# Interface edits in a minibinder against a phosphomevalonate dehydratase small subunit-like protein

A leucine on one of the target's helices lay at the centre of the binding site, within reach of all three helices of a 67-residue minibinder. It belonged to a nonpolar strip bordered by loops and charged side chains. The target was a bacterial phosphomevalonate dehydratase small subunit-like domain-containing protein.

Target sequence: MDVVNRPPGDGSTRPGPTRVVQGRVLVAGEGRGPLLSLTHPISFWGGVDPVRGTIVDPRHPQHGRSIKGTVLMVPTAVGSSSSSAIMLELLREGTAPAAILMGKADAILALGAVVGSELGYEPIPIVEVPAEQLADLFDGVLIEVDRDGVVRINE

Starting binder sequence: NLYKKFQDLPGDDAVKLIKEIVKYLRPDVEYLRKNEPGMSEEEARKEGQRIGQKAVEYAVKKIAEAN

Modelled complex:
């Protein structure tokens, strides 16, 4: 694996990101955290516990993982109309991801986040990014998302 | 079905419709914001859930009207 994307020894005390991707903003916000890339579709209704911020679908390979404070990559979501309420509850409880990257826009989840923002809860960015642009990243890599949908990856 | 049509709206169309839905929900949002300090945690959670469901029901109604 070639890990050198920037010149070493540039004199900076803080190296910049190794990759920058422009996404489509669905919900504006700022967030940063470790990547958690979902390996399988999930329904937030029934698959996520909003009080704990954890994956609770027992058949999901990432069962038990926390989404709280992560940059959550959701390639596709299996939705129910109730997933917007789970999104809202995650924001209310303070257990939501720091940001959500969607491989395919999901208006139900986005709606829940916008309603939460209207209620005064801290908004999180939700940004559409084709999944193939991030497919080679390892979980835990630090990602920052800004209000303009710029995704900064610190490999 | 109609909620899947809403779910799968292209991003720009989704953002536009979500803005309309938020305007529709404004009385509900204002009620919850004003009254939440006097509610139990369970009451506030249930009211939030009701608002979220109402939002999706309105979205489906608007999708149906456009068809």
């Amino acid at each position: 694996m070639d890990v050198v994307n920037r010149p070493p020894g540039d004199g900076s005390t803080r190296p910049g990101p190794t990759r920058v991707v422009q996404g489509r903003v669905l919900v504006a916000g700022e967030g940063r955290g470790p990547l958690l890339s979902l390996t399988h579709p999930i329904s937030f209704w029934g698959g996520v516990d909003p009080v704990r911020g954890t994956i609770v679908d027992p058949r999901h390979p990432q069962h038990g993982r926390s989404i709280k404070g992560t940059v959550l990559m959701v390639p596709t979501a299996v939705g129910s109309s109730s997933s917007s309420a789970i999104m809202l509850e995650l924001l209310r409880e303070g257990t939501a991801p720091a940001a959500i990257l969607m491989g395919k826009a999901d208006a139900i989840l986005a709606l829940g986040a916008v309603v939460g923002s209207e209620l005064g809860y801290e908004p999180i960015p939700i940004v559409e990014v084709p999944a193939e642009q991030l497919a080679d990243l390892f979980d835990g890599v630090l990602i920052e998302v800004d209000r303009d949908g710029v995704v900064r990856i610190n490999e | 079905n109609l909620y899947k049509k809403f779910q799968d709206l292209p991003g720009d169309d989704a953002v536009k419709l979500i803005k309309e839905i938020v305007k529709y929900l404004r009385p509900d949002v204002e009620y919850l914001r004003k009254n939440e300090p006097g509610m139990s945690e369970e009451e506030a959670r249930k009211e939030g859930q009701r608002i979220g469901q109402k939002a999706v029901e309105y979205a489906v109604k608007k999708i149906a009207e456009a068809n």

All structures and effects on binding were a prediction model's presumably reasonable guesses, and none was measured. Each mutant of the binder was compared with the parent sequence, meaning the best design up to that point.

## The edges of the nonpolar strip

The first mutant changed valine 29 to isoleucine in the binder's second helix, where valine had rested against the target's Glu118 and Leu119. Checked in silico, the edit looked like an upgrade, and it entered the parent sequence. Ile29 met the same two residues, so its extra carbon probably filled the existing space more snugly.

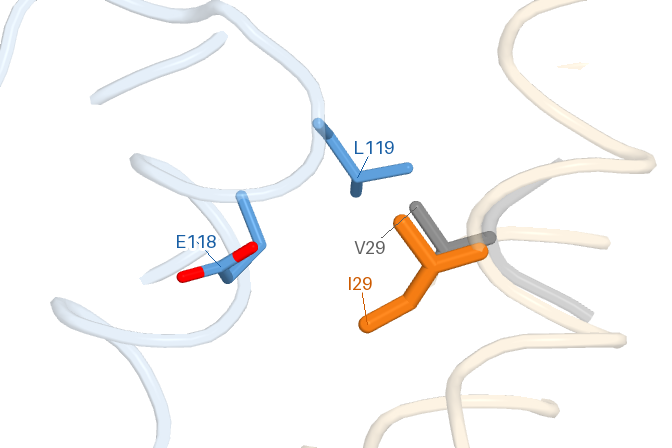
Valine 29 to isoleucine, with the old side chain in gray, the new one in orange and the target's Glu118 and Leu119 in blue. Dashes in these pictures mark polar contacts in a single prediction; some don't hold up in repeat predictions, and the text doesn't count them.

In the first helix, glutamine 7 to isoleucine replaced a residue that hydrogen-bonded to the target's Asp106, lay against Asp106 and Ile108, and shared a backbone hydrogen bond with Ala107. Due to this edit, the predicted interaction was severely undermined. Ile7 touched the target's Gly79 and Ile108, but both hydrogen bonds vanished, and binder Phe6 lost target Leu111. A branched nonpolar side chain apparently could not maintain this polar attachment.

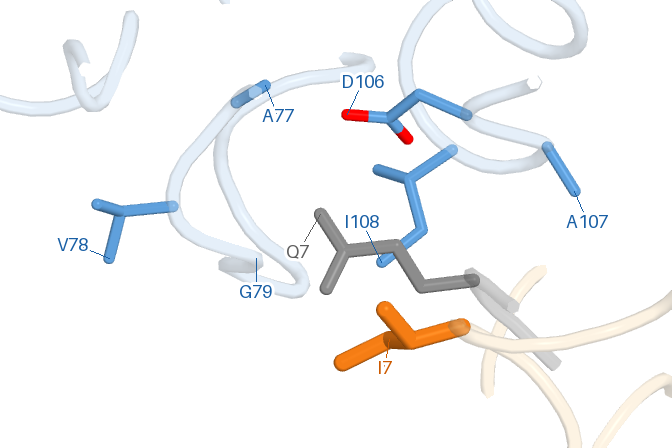
Glutamine 7 to isoleucine, near the target's Gly79, Asp106, Ala107 and Ile108.

The next mutant combined glycine 11 to alanine in the second helix with glutamate 41 to aspartate in the third. Gly11 had only grazed the target's Arg24, Leu26, Ala105 and Glu128, while Glu41 formed a salt bridge with target Arg92. The paired change seemed to help in the model, and both edits were carried forward. Ala11 settled against the target's Arg24 and Leu26, and Asp41 kept the salt bridge while adding a backbone hydrogen bond with Arg92. Alanine may have filled a small gap and steadied the helix, but neither edit was tested alone.

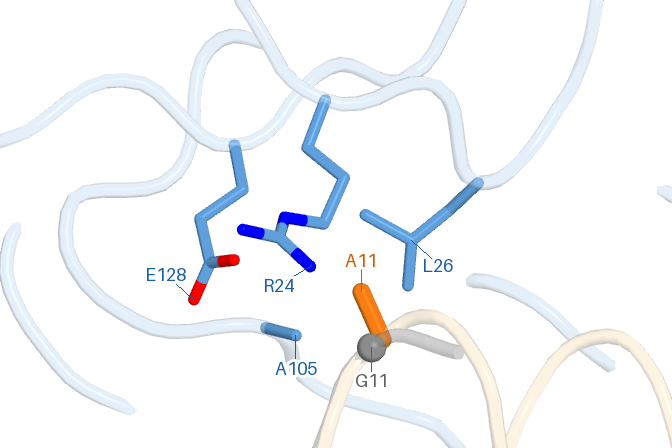
Glycine 11 to alanine, near the target's Arg24, Leu26, Ala105 and Glu128.

Tyrosine 3 to leucine and phenylalanine 6 to isoleucine were made together in the first helix. Tyr3 had contacted the target's Ser81, and Phe6 had covered its Ala107, Ile108 and Leu111. Weaker binding was computed for the pair. Leu3 reached the target's Ser80, Ser81 and Ile108, but Ile6 retained only Ile108, and binder Gln7 lost its backbone bond to target Ala107. Removing the phenylalanine ring was a plausible cause, although this mutant did not separate the edits.

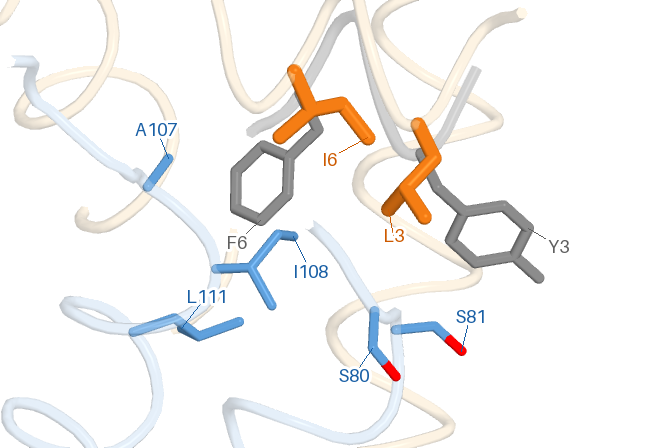
Tyrosine 3 to leucine and phenylalanine 6 to isoleucine, with the target's Ser80, Ser81, Ala107, Ile108 and Leu111.

Leucine 25 to phenylalanine enlarged a second-helix residue that had just brushed the target's Val115. In silico, this looked like a wash, and the parent sequence was retained. Phe25 found no lasting partner on the target, which probably left the added bulk unused.

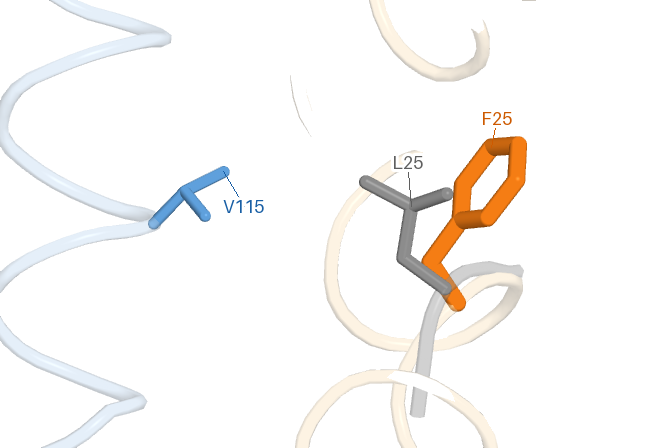
Leucine 25 to phenylalanine, with the target's Val115.

## The first helix and the adjoining loop

Tyrosine 3 to valine removed the ring that had leaned on the target's Ser81. The edit left the predicted interaction essentially undisturbed and was not kept. Val3 only skimmed the target's Ser81 and Ile108, suggesting that the ring had contributed little. This also pointed, indirectly, to position 6 as the source of the earlier double mutant's decline.

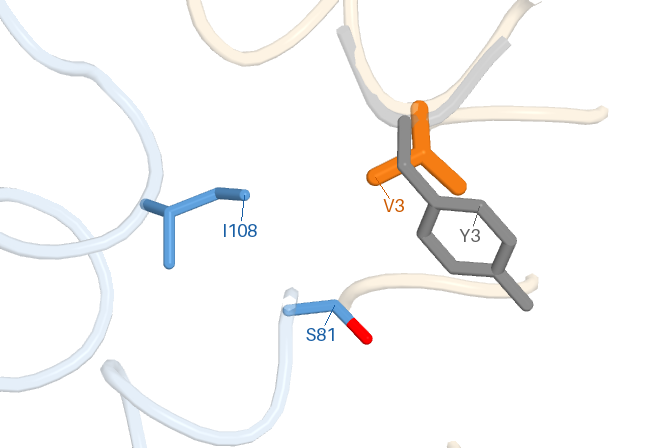
Tyrosine 3 to valine, beside the target's Ser81 and Ile108.

Glutamine 7 to tyrosine put an aromatic ring where glutamine had touched the target's Ala77, Asp106 and Ile108 and hydrogen-bonded to Asp106 and Ala107. The change seemed to hurt predicted binding badly. Tyr7 bonded instead to the backbone of the target's Ser80 and Ser81 and lay against Gly79, Ser80 and Ile108, while binder Phe6 again lost target Leu111. The new hydrogen bonds were apparently no substitute for the original ones.

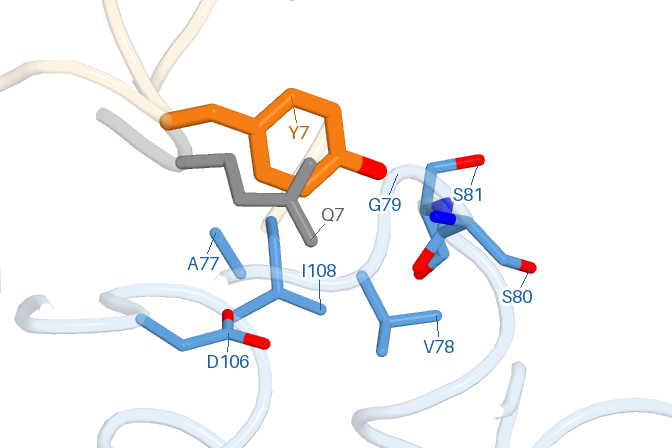
Glutamine 7 to tyrosine, among the target's Ala77, Gly79, Ser80, Ser81, Asp106 and Ile108.

Aspartate 8 to glutamate lengthened a first-helix side chain that had formed a salt bridge with the target's Lys104. Computed binding was about unaltered, so aspartate stayed. Glu8 made only marginal contact with the lysine, which implied that the bridge was worth little, as is common for charge pairs exposed to water.

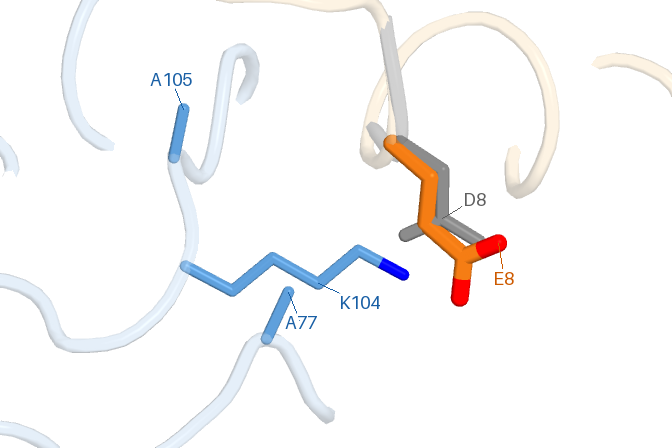
Aspartate 8 to glutamate, with the target's Ala77, Lys104 and Ala105.

Leucine 9 to tryptophan altered the loop between the first two helices, where leucine had scarcely reached the target's Ala105. When checked in silico, it looked like a large downgrade. Trp9 made no consistent contact with the target, and the contacts did not explain the drop. The bulky ring may have disturbed the binder's own turn.

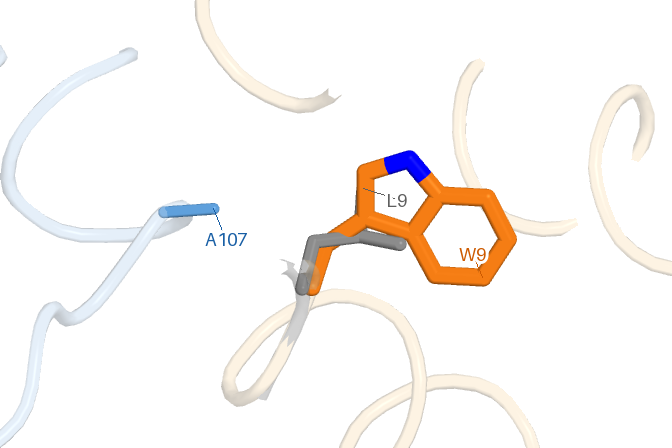
Leucine 9 to tryptophan, with the target's Ala107.

## The target's helical face

Glycine 52 to methionine added a side chain to the third helix, at a position that had made only glancing contact with the target's Ser84. Due to this edit, the modelled interaction was reinforced, and Met52 joined the parent sequence. It nestled between two target helices, against Ser84, Ala85 and Leu88 on one and Leu111, Gly112 and Val115 on the other. Burying a flexible nonpolar chain there probably outweighed the loss of a salt bridge between binder Glu36 and target Arg92, as well as the approach of binder Asp41 to the like-charged target Glu93.

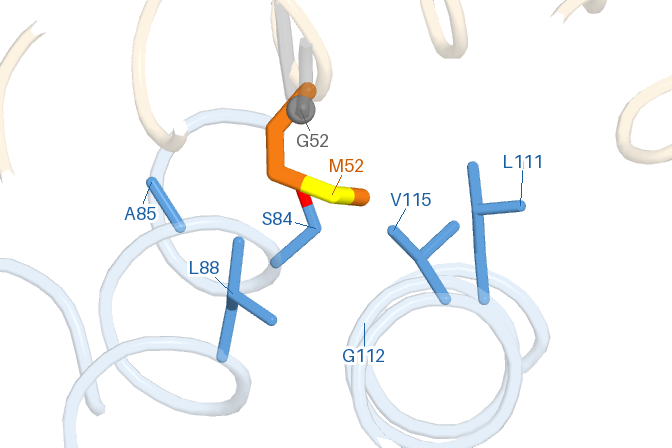
Glycine 52 to methionine, among the target's Ser84, Ala85, Leu88, Leu111, Gly112 and Val115.

Valine 22 to isoleucine extended a second-helix residue that had lain against the target's Glu118. The change seemed to do little to predicted binding and was not adopted. Ile22 additionally reached the target's Val114 and Val115, so broader contact alone was apparently no guarantee of a gain.

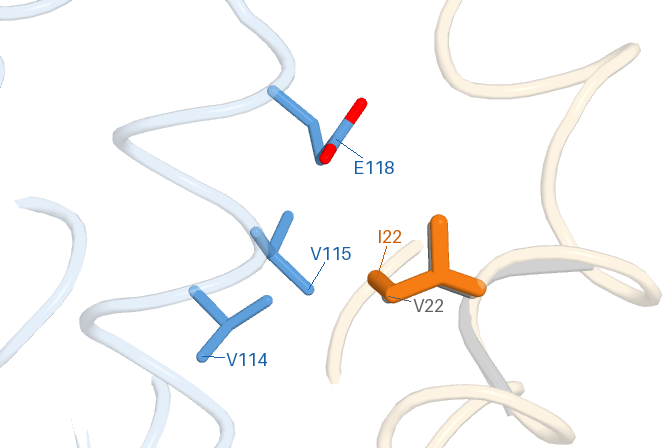
Valine 22 to isoleucine, beside the target's Val114, Val115 and Glu118.

Valine 22 to lysine placed a positive charge at the same position, next to the target's Glu118. The computation gave essentially unaltered binding, and valine remained. Lys22 formed a salt bridge with that glutamate and touched target Val114. The cost of desolvating and ordering lysine may have offset the attraction, and both substitutions suggested a tolerant position.

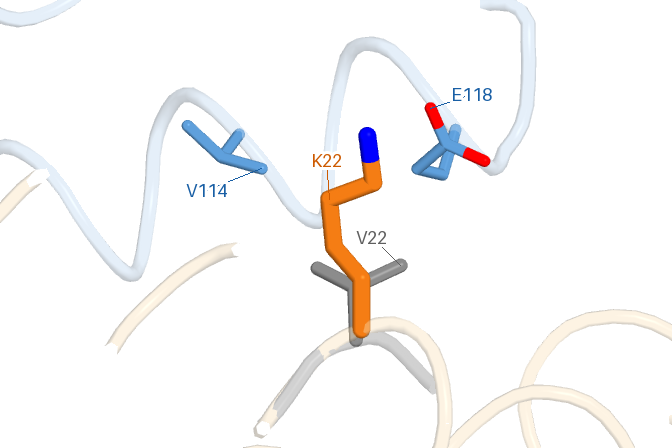
Valine 22 to lysine, beside the target's Val114 and Glu118.

Farther along the second helix, leucine 32 to phenylalanine replaced a packing partner of the target's Leu119. The in silico check showed no clear difference, and the edit was set aside. Phe32 still met Leu119. Elsewhere, binder Arg45 and Gln49 gained contacts with target Arg92 and Ala85, respectively, while binder Glu36 lost target Tyr121 and binder Asp41 lost its salt bridge. These shifts may have cancelled out.

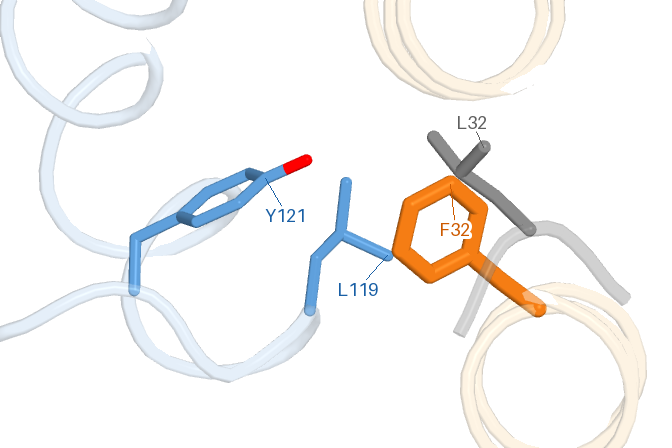
Leucine 32 to phenylalanine, near the target's Leu119 and Tyr121.

## The aromatic contact and the polar rim

Phenylalanine 6 to tryptophan enlarged the first-helix ring that sat on the target's Ala107, Ile108 and Leu111. With this edit, the predicted interaction was undermined. Trp6 kept those partners, but binder Met52 lost target Gly112 and binder Ala55 lost target Leu111. Although new contacts formed elsewhere, the larger ring may have nudged the third helix out of position. Together with the isoleucine mutant, this suggested a space sized for phenylalanine.

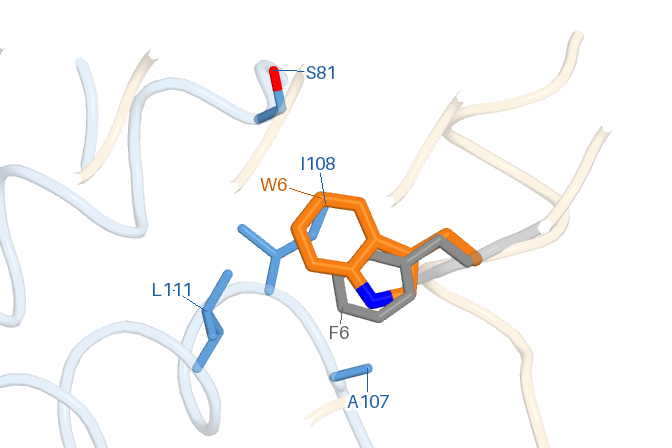
Phenylalanine 6 to tryptophan, with the target's Ser81, Ala107, Ile108 and Leu111.

Glutamine 7 to aspartate was paired with arginine 33 to glutamate in the second helix. Gln7 had hydrogen-bonded to the target's Asp106 and Ala107, while Arg33 had bonded to the backbone of target Glu118 and rested on Leu119. The combined change seemed to hurt in the model. Asp7 lost the hydrogen bonds and brought a negative charge close to Asp106, and Glu33 hardly reached arginine's former partners. Repulsion and lost bonds were likely causes, but the share of each edit remained unknown.

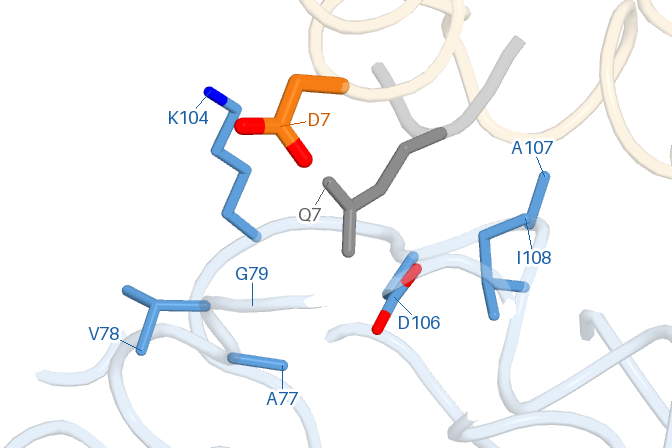
Glutamine 7 to aspartate, near the target's Lys104, Asp106, Ala107 and Ile108.

Arginine 45 to lysine exchanged a third-helix residue that had lain along the target's Glu89. Computed binding was much the same, and the parent sequence stood. Lys45 preserved both the contact and the positive charge, which probably made the two interchangeable.

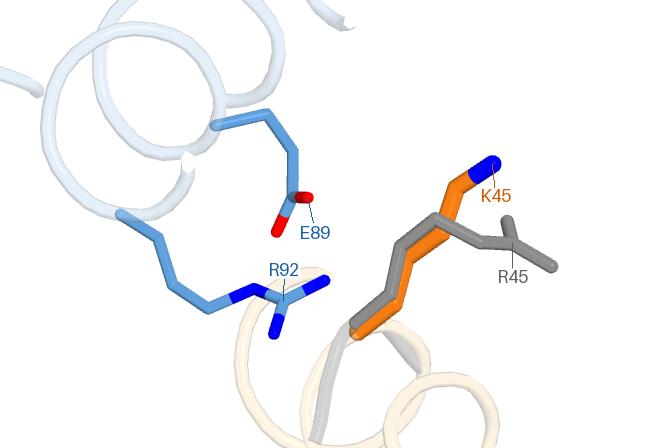
Arginine 45 to lysine, beside the target's Glu89 and Arg92.

Alanine 44 to glutamate changed the neighbouring residue, which had lightly touched the target's Arg92. Checked in silico, the edit looked neutral, and it was not retained. Glu44 hydrogen-bonded to the target's Tyr121 while binder Glu36 lost its own bond to that tyrosine, so one interaction apparently replaced another.

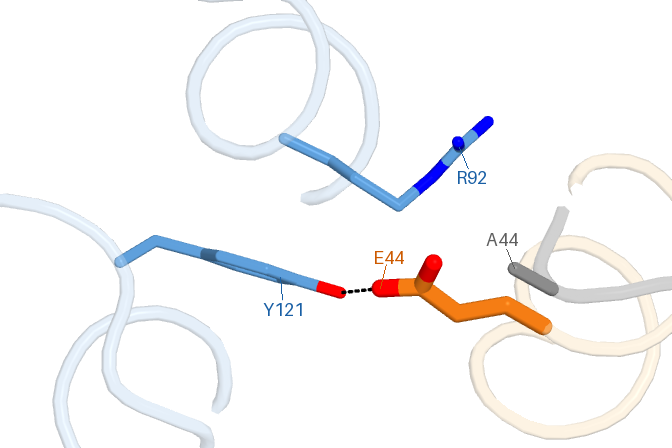
Alanine 44 to glutamate, near the target's Arg92 and Tyr121.

## The whole interface

The best design carried glycine 11 to alanine, valine 29 to isoleucine, glutamate 41 to aspartate and glycine 52 to methionine. It ranked far above the starting sequence in the predictions, and its interface was modelled with confidence.

Final binder sequence: NLYKKFQDLPADDAVKLIKEIVKYLRPDIEYLRKNEPGMSDEEARKEGQRIMQKAVEYAVKKIAEAN

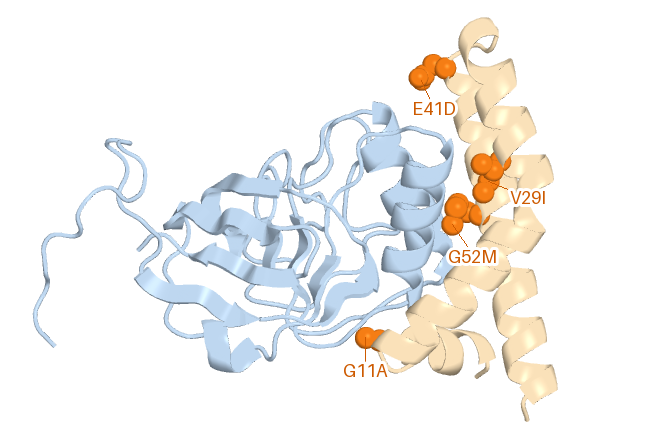
The final complex, with the target in pale blue, the binder in pale orange and the side chains that differ from the start as orange spheres.

The predictions favored a binder that surrounded the target's Leu111 with well-fitted nonpolar side chains. On the binder, this meant phenylalanine at position 6 and a methionine at position 52 reaching between the target's helices, alongside the unedited Ile18, Ile21 and Ala55. Isoleucine was preferred to valine at position 29, against the target's Glu118 and Leu119. The key polar residue appeared to be binder Gln7, a neutral amide at a position that hydrogen-bonded to the target's Asp106 and Ala107. Alanine at position 11, facing target Arg24 and Leu26, and aspartate at position 41, facing target Arg92, were favored as a pair.

Binder positions 3, 8, 22, 25, 32, 44 and 45 accepted the single edits tried without clear gain. The predictions argued against tryptophan at position 6 or in the loop at position 9 and, less certainly, against a smaller side chain at position 6 or acidic residues at positions 7 and 33 together. They strongly favored keeping the glutamine at position 7 over a branched nonpolar or aromatic replacement.